Scientist: The target is a PAS domain S-box protein from Propionibacteriaceae: MACPGHRGTWPGPGHRRDHTTARHRATRGPLMSESTETMTELAAAALDQAGDGIIVIDPAGIIQLWNEQATALFGFTAEQAIGQNVEIIIPERLREAHEHGFDAAMATGHLASDGKPRRTRGVTADGGKVYVTMTFAVINGADGAAVGAVAVAREYVKE

The starting minibinder is: MSEIRFTREEVREIAREAVELAEDMWDNPGDIPDEPDESVEGLLDYLFYKAVRARGGDPEEYLEAVRRNRDLFRELFREERERR

In silico complex, binder last:
């Protein structure tokens, strides 16, 4: 992007008059960059402060995002969870079934459930149990291919 | 189209295994849904996938097996759950 201080026109980078090696881009472009960063910061804060656990995983099942409520539910800090396979919160007897369903969802780009809530049991960092209501959605890229999935979870109290 | 077929008793065995796995999710048989929800549908898909693969079927054959046997599975899943 060539904004770096160009006005009225949105050209590529490169300001002729900034030849002094001070990056004519030492600052971000004025309006577009600031607006984009503000939206990005707000989205990140919303995800982290949401009332439910939010986990984003890539097509290989690797955790990419893990918010504060996910830590409250499952006991892993974001530092512990990000980079791990999501199976760390799945009971061992259910891992094959989950992997099969997840692989099918990544291959097709869709879930049959269409995001319907599921009640299930997770494994916590101390080896314990947590019962959750979870929704799951495939994240599709611009071409419609699956680029990951998002799980939203809240504690389910058996009554 | 699919050449792999399941008898009623074979579908019952699949339903029985599904109930056993569902009990791991819920701790209490009374909490297992009367109708299969999305979690139980995932078990259905997985268990037919396993059964078809054990018989030498290719990946696509389990989808047809699920389509053919879904209603029978739902019936037998309810029966097996109620026995517990």
């Amino acid at each position: 992007m060539a904004c770096p201080g160009h006005r009225g026109t949105w050209p590529g980078p490169g300001h002729r008059r900034d030849h002094t090696t001070a990056r004519h881009r030492a600052t971000r472009g004025p309006l577009m960059s600031e607006s984009t960063e503000t939206m990005t910061e707000l989205a990140a804060a919303a995800l982290d402060q949401a009332g439910d656990g939010i986990i984003v995983i890539d097509p290989a099942g690797i955790i990419q995002l893990w918010n504060e409520q996910a830590t409250a539910l499952f006991g892993f800090t974001a530092e512990q969870a990000i980079g791990q396979n999501v199976e760390i919160i799945i009971p061992e007897r259910l891992r094959e079934a989950h992997e099969h369903g997840f692989d099918a969802a990544m291959a097709t780009g869709h879930l049959a459930s269409d995001g319907k809530p599921r009640r299930t049991r997770g494994v916590t960092a101390d080896g314990g149990k947590v019962y959750v209501t979870m929704t799951f959605a495939v994240i599709n890229g611009a071409d419609g291919a699956a680029v990951g999935a998002v799980a939203v979870a809240r504690e389910y109290v058996k009554e | 189209m699919s050449e792999i077929r399941f008898t009623r008793e074979e579908v019952r065995e699949i339903a029985r295994e599904a109930v056993e796995l569902a009990e791991d999710m819920w701790d209490n048989p009374g909490d297992i849904p009367d109708e299969p929800d999305e979690s139980v549908e995932g078990l259905l898909d997985y268990l037919f996938y396993k059964a078809v693969r054990a018989r030498g079927g290719d990946p696509e054959e389990y989808l047809e097996a699920v389509r053919r046997n879904r209603d029978l599975f739902r019936e037998l899943f309810r029966e097996e759950r109620e026995r517990r």

Colleague: All structures and binding effects discussed here are computed predictions, and none is an experimental measurement.

Scientist: What does E38H/Y49Q/Y62S do to the binder? Its E38 rests against target R118, while Y49 and Y62 both lie against target H100.

Colleague: It is expected to hurt, so the starting design stays. The variant has no reliable placement on the target. Losing both rings around H100 may contribute, but the substitutions can't be separated.

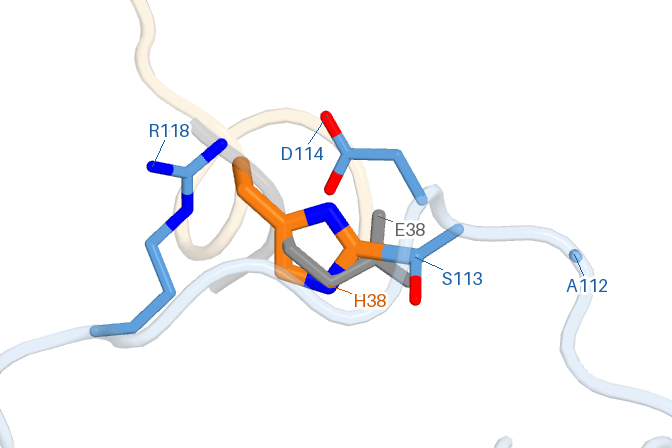
E38H is shown near target S113, D114 and R118, with the old side chain gray, the new one orange and target residues blue. Here and below, any dashes link polar atoms that lie close in one sampled model; the text goes by what most predictions agree on, which may be fewer bonds.

Scientist: And D27P? This binder loop aspartate forms a salt bridge with target K129, and touches and hydrogen-bonds to target Y131.

Colleague: That is expected to help, and it becomes the current lead. Proline gives up the polar bonds but lies against target Y131 and Y156, while binder D31 gains a hydrogen bond to Y156. Its ring may suit these aromatic neighbours and steady the loop.

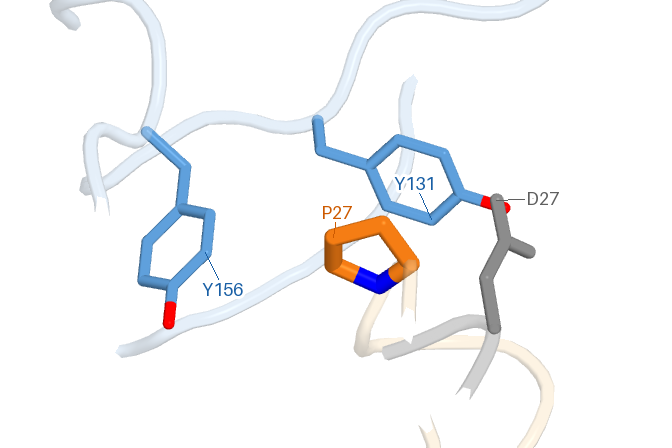
D27P is shown with target Y131 and Y156, the old binder overlaid on the new pose.

Scientist: How about W26D/E38D/Y46R? Binder W26 contacts target R119 and Y156, and E38 contacts target S113 and pairs with K116. Binder Y46 covers target E96, A97 and H100, hydrogen-bonding to E96.

Colleague: Expect it to hurt a great deal. The aspartates form salt bridges with target R119 and K116, but R46 moves to target A97, H98 and G101, and the binder shifts. New charge pairs probably can't repay the loss of two aromatic side chains.

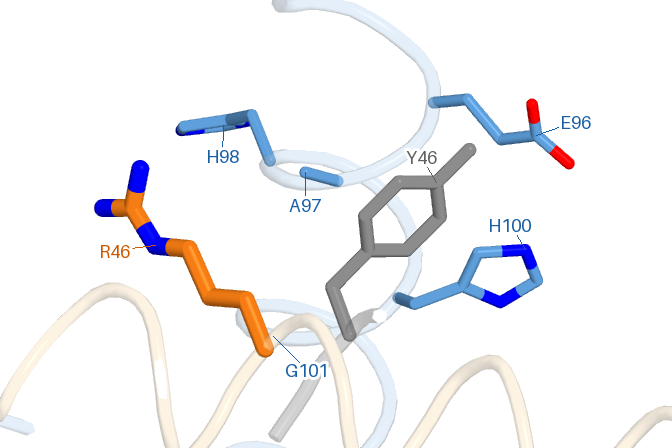
Y46R is shown with target E96, A97, H98, H100 and G101.

Scientist: What about D24T/P27V/S39Y? Binder D24 has a salt bridge and a backbone hydrogen bond with target R121, P27 lies on the target's two tyrosines, and S39 hydrogen-bonds to the backbone of target R119.

Colleague: This is also expected to hurt badly. T24 reaches target R93 and L94 but can't form the salt bridge, V27 loses target Y156, and Y39 trades its hydrogen bond for contact with target R118. Any of those losses could matter.

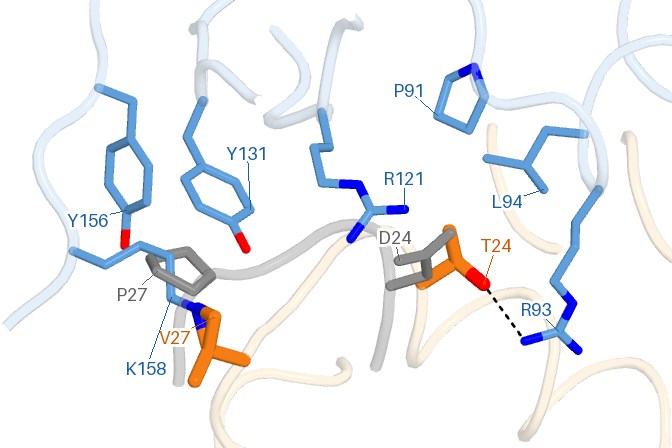
D24T and P27V are shown with target R93, L94, R121, Y131 and Y156.

Scientist: Suppose both acids are lengthened, with D24E/D31E? Binder D24 pairs with target R121, and D31 hydrogen-bonds to target Y156 and pairs with K158.

Colleague: The pair is expected to help and joins the current lead. E24 forms salt bridges with both target R93 and R121 and touches L94. E31 keeps its hydrogen bond and lies against Y156 and K158. The extra carbon plausibly lets E24 span both arginines, though the credit is shared.

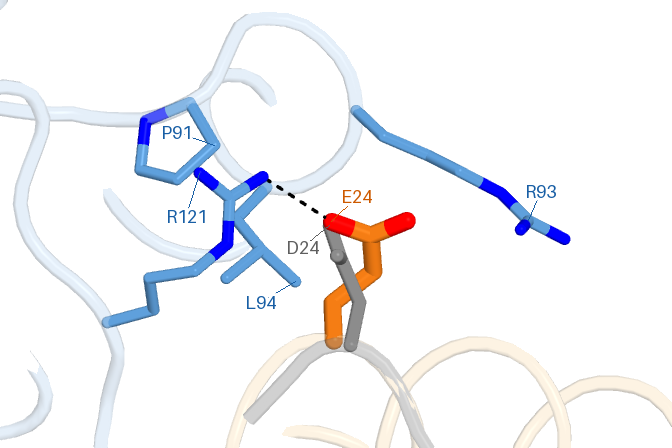
D24E is shown with target R93, L94 and R121.

Scientist: Then E20K/E31A? Binder E20 now has a salt bridge with target R93, and E31 engages target Y156 and K158.

Colleague: It is expected to hurt severely. K20 only grazes R93, A31 only grazes K158, and binder P27 loses Y156. Removing two acids and adding a lysine probably suits this positively charged surface poorly.

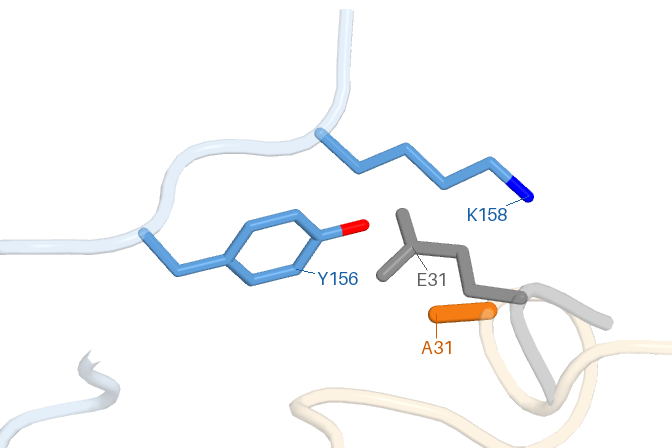
E31A is shown with target Y156 and K158.

Scientist: What of W26Y/S39N/G42Q? Binder W26 rests on target R119, S39 bonds to that residue's backbone, and G42 has no lasting contact.

Colleague: Together they are expected to help, and all enter the current lead. Y26 only brushes target R119 and Y131, N39 keeps the backbone bond, and Q42 adds a hydrogen bond to target R118. That added bond is a plausible reason, though it isn't isolated.

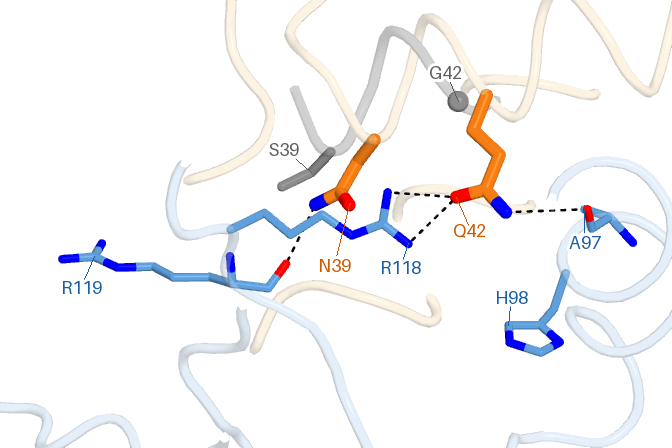
S39N and G42Q are shown with target A97, H98, R118 and R119.

Scientist: How does M25Y/P27D/Y46F fare? Binder M25 touches target L94, P27 touches target Y131 and Y156, and Y46 covers target E96, A97 and H100.

Colleague: Little change is expected, so the current lead stays. Y25 keeps L94 and adds target T120, and D27 forms salt bridges with target K129 and K158. F46 retains its packing without the hydrogen bond to E96. The ring therefore seems more important than the hydroxyl, although gains and losses could be cancelling.

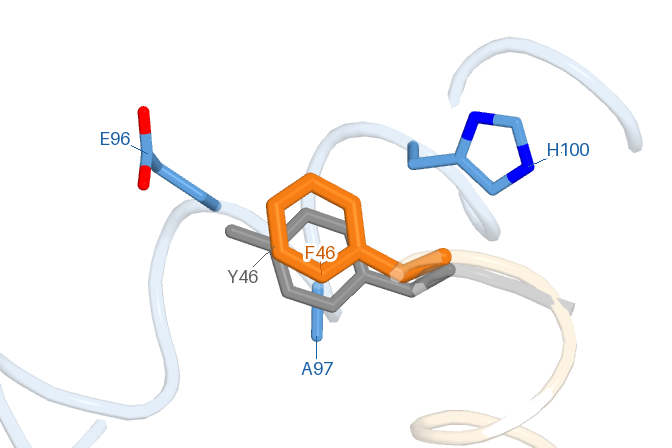
Y46F is shown with target E96, A97 and H100.

Scientist: And D37N/L44R/F77W? None of these binder residues, in a loop and the second and third helices, steadily touches the target.

Colleague: The variant is expected to help and becomes the current lead. The new residues make no steady target contact either, and binder E20 loses its salt bridge to target R93. The contacts don't explain this gain.

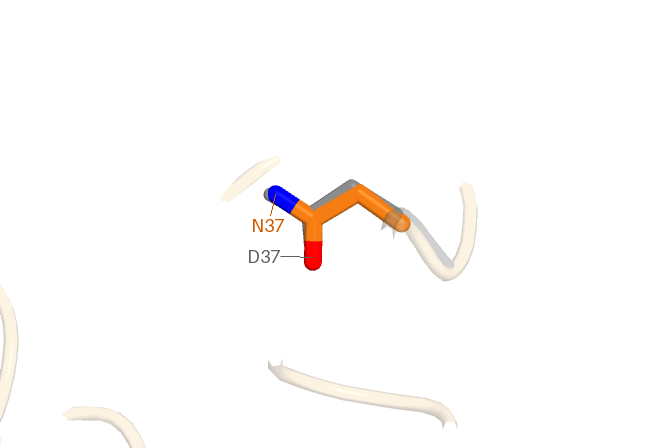
D37N is shown, with no target residue close enough to draw.

Scientist: What happens with E24D/Y26F/Q42N? Binder E24 bridges target R93 and R121, Y26 brushes target R119 and Y131, and Q42 hydrogen-bonds to target R118.

Colleague: They are expected to hurt considerably. F26 settles against R119, but D24 loses the R121 salt bridge and N42 has no stable contact. Both of those side chains are a carbon shorter, so lost reach is a likely cause.

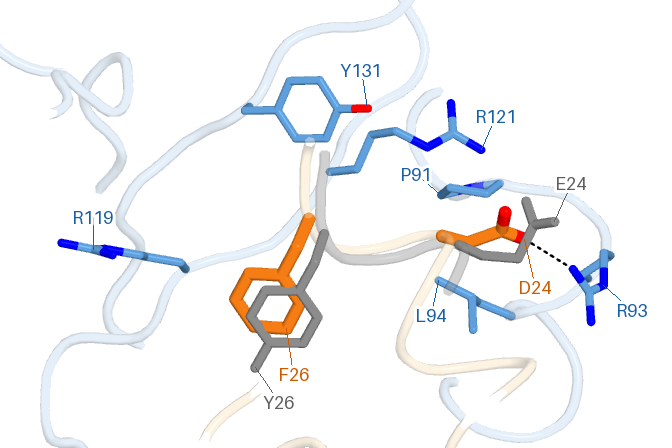
E24D and Y26F are shown with target R93, L94, R119, R121 and Y131.

Scientist: What about L21K/E24Q/Y49I? Binder L21 and E24 both lie against target R93 and L94, E24 pairs with R93 and R121, and Y49 touches target H100.

Colleague: That is expected to hurt heavily, and no dependable pose emerges. Putting a lysine beside R93 while neutralizing the neighbouring acid could be unfavorable, but without a pose that remains a guess.

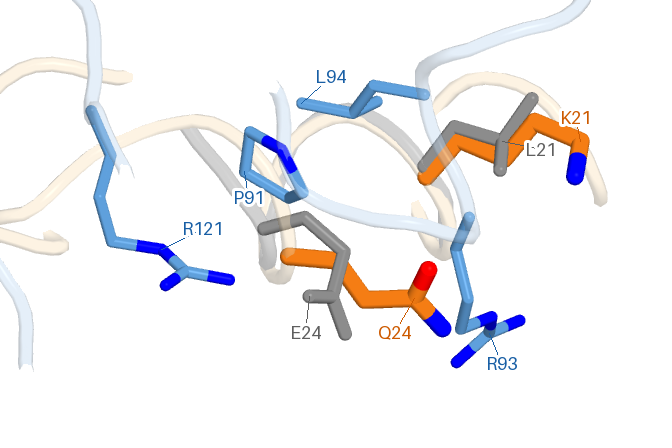
E24Q and L21K are shown with target R93, L94 and R121, the variant overlaid on the earlier design's pose.

Scientist: And L43W alone? This leucine in the binder's second helix only skims target L94 and A97.

Colleague: By itself it is expected to hurt a lot. Tryptophan does press against L94, but binder E24 loses its salt bridge to target R93, and E31 its hydrogen bond to target Y156. The bulky ring probably disturbs the surrounding fit.

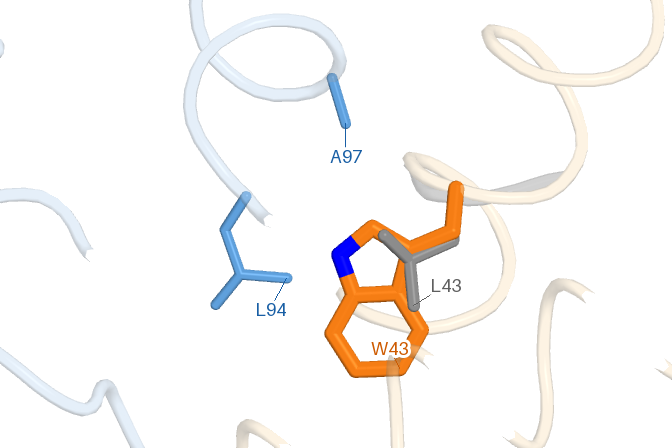
L43W is shown with target L94 and A97.

Scientist: How about M25Q/E31I/D45A? Binder M25 touches target L94, E31 bonds to target Y156 and K158, and D45 just brushes target H100.

Colleague: Expect this one to hurt substantially. Q25 still touches L94 and A45 still brushes H100, while I31 makes no lasting contact. Losing the acid at 31 may matter, as may placing a polar amide against a leucine.

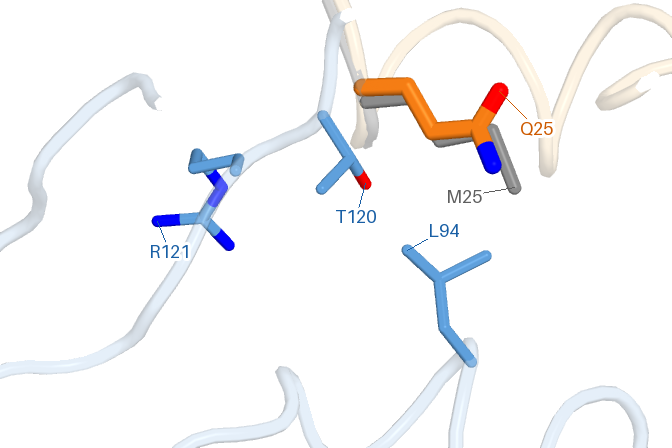
M25Q is shown with target L94, T120 and R121.

Scientist: What does N39Q/Q42M/Y49K do? Binder N39 bonds to the backbone of target R119, Q42 bonds to target R118, and Y49 rests on target H100.

Colleague: It is expected to hurt greatly. Q39 keeps its bond and adds contact with R118, and K49 still touches H100. M42 lies against target A97 and G101 without the R118 hydrogen bond. That loss may contribute, as may another positive charge.

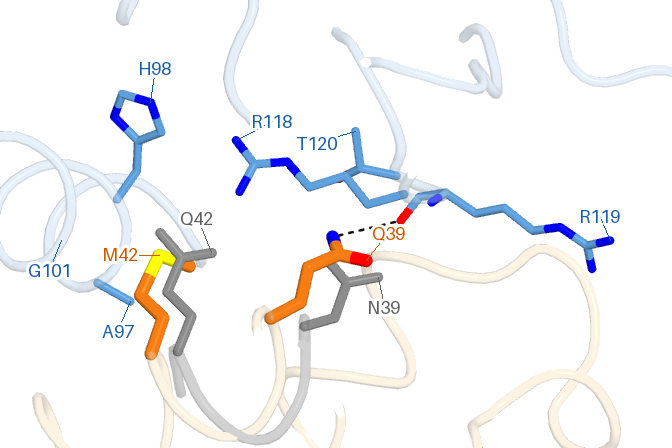
Q42M and N39Q are shown with target A97, G101, R118 and R119.

Scientist: And E24Q/E31D/Y49N? Binder E24 pairs with target R93 and R121, E31 bonds to target Y156 and K158, and Y49 touches target H100.

Colleague: It is expected to make essentially no difference, and the current lead stays. Q24 keeps its packing and backbone bond, with a hydrogen bond to R121 in place of the salt bridges. N49 still touches H100, and D31 has no steady contact. So reach may matter more than charge at 24, and the direct contacts of E31 seem dispensable here.

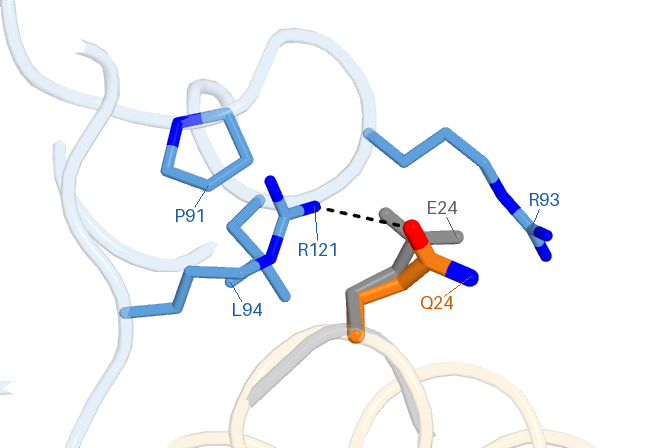
E24Q is shown with target R93, L94 and R121.

Scientist: What about E31R/Y46R? Binder E31 pairs with target K158 and bonds to Y156, and Y46 covers target E96, A97 and H100.

Colleague: The two are expected to hurt sharply. R31 finds no stable partner, while R46 again moves to target A97, H98 and G101. The pose shifts, and binder Y62 leaves H100. Both variants containing Y46R shift, which suggests the ring helps seat the binder, though neither isolates it.

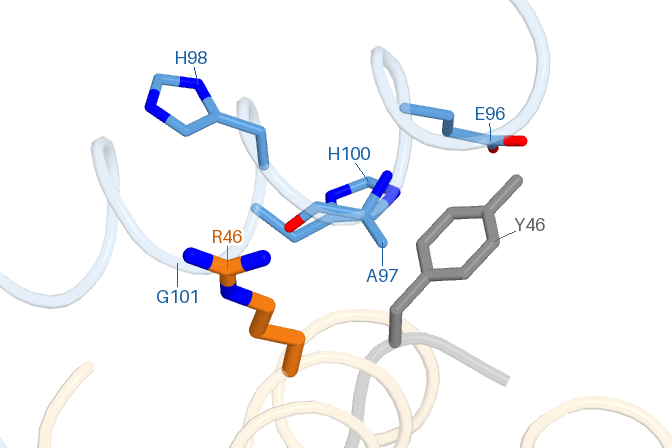
Y46R is shown with target E96, A97, H98, H100 and G101.

Scientist: What does N39Q do on its own? The binder's asparagine hydrogen-bonds to the backbone of target R119.

Colleague: It is expected to hurt, even though glutamine keeps that bond and adds contact with target R118. The contacts don't account for it. Perhaps the longer, more flexible side chain costs more to hold in place.

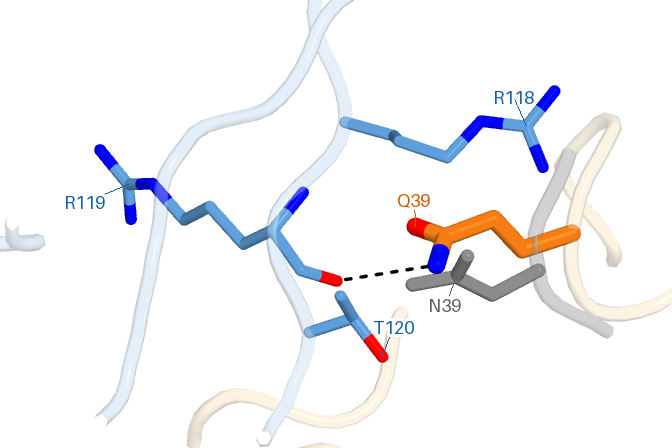
N39Q is shown with target R118, R119 and T120.

Scientist: And L21I/M25Q/P27I? Binder L21 touches target R93 and L94, M25 touches L94, and P27 touches target Y131.

Colleague: This is expected to hurt by a wide margin. I21 keeps its partners, Q25 adds a hydrogen bond to target T120, and I27 spreads across target Y131, Y156, V157 and K158. Binder E24 loses L94, but the contacts otherwise offer little explanation. M25Q has now appeared in two much poorer variants, making it a suspect.

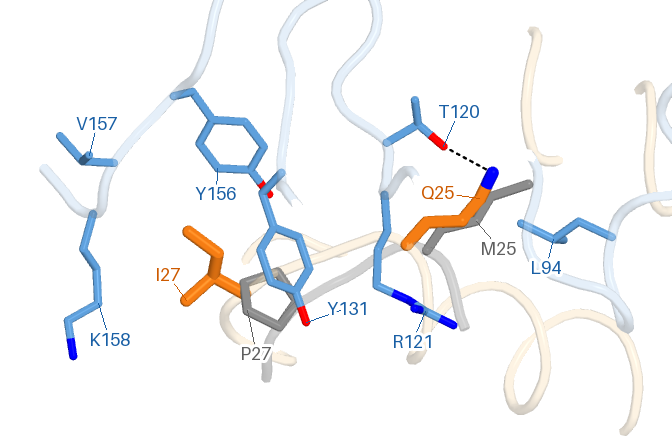
M25Q and P27I are shown with target L94, T120, Y131, Y156 and K158.

Scientist: Which design comes out best overall?

Colleague: The current lead, carrying D24E/W26Y/D27P/D31E/D37N/S39N/G42Q/L44R/F77W. It ranks far above the start, and its interface is predicted with confidence. Its sequence is: MSEIRFTREEVREIAREAVELAEEMYPNPGEIPDEPNENVEQLRDYLFYKAVRARGGDPEEYLEAVRRNRDLFRELWREERERR

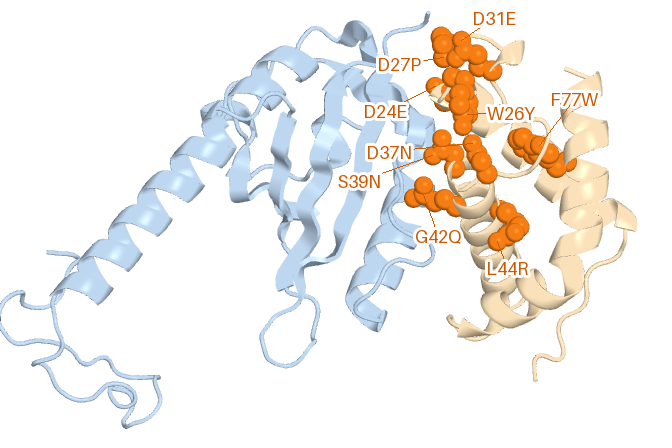
The whole final complex is shown, with the target pale blue, the binder pale orange and side chains that differ from the start as orange spheres.

Scientist: So what does this target want from a binder?

Colleague: The predictions favor nonpolar side chains at binder positions 21 and 25 against target L94, and a long polar one at 24, preferably glutamate, reaching target R93 and R121. In the binder's loop they favor proline at 27 against target Y131, with aspartate tolerable in one combination, and an acid at 31 near target K158.

In the second helix, they favor a short hydrogen-bonding residue at 39 for the backbone of target R119, and glutamine at 42 for target R118. An aromatic ring at 46 covers target E96, A97 and H100. Binder Y49 and Y62 also meet H100, though 49 appears to accept asparagine.

They disfavor tryptophan at 43 and glutamine at 39, the clearest warnings because each was changed alone. More tentatively, they argue against glutamine at 25, shorter side chains at 24 and 42, arginine at 46, and positive charges facing the target's arginines and lysines.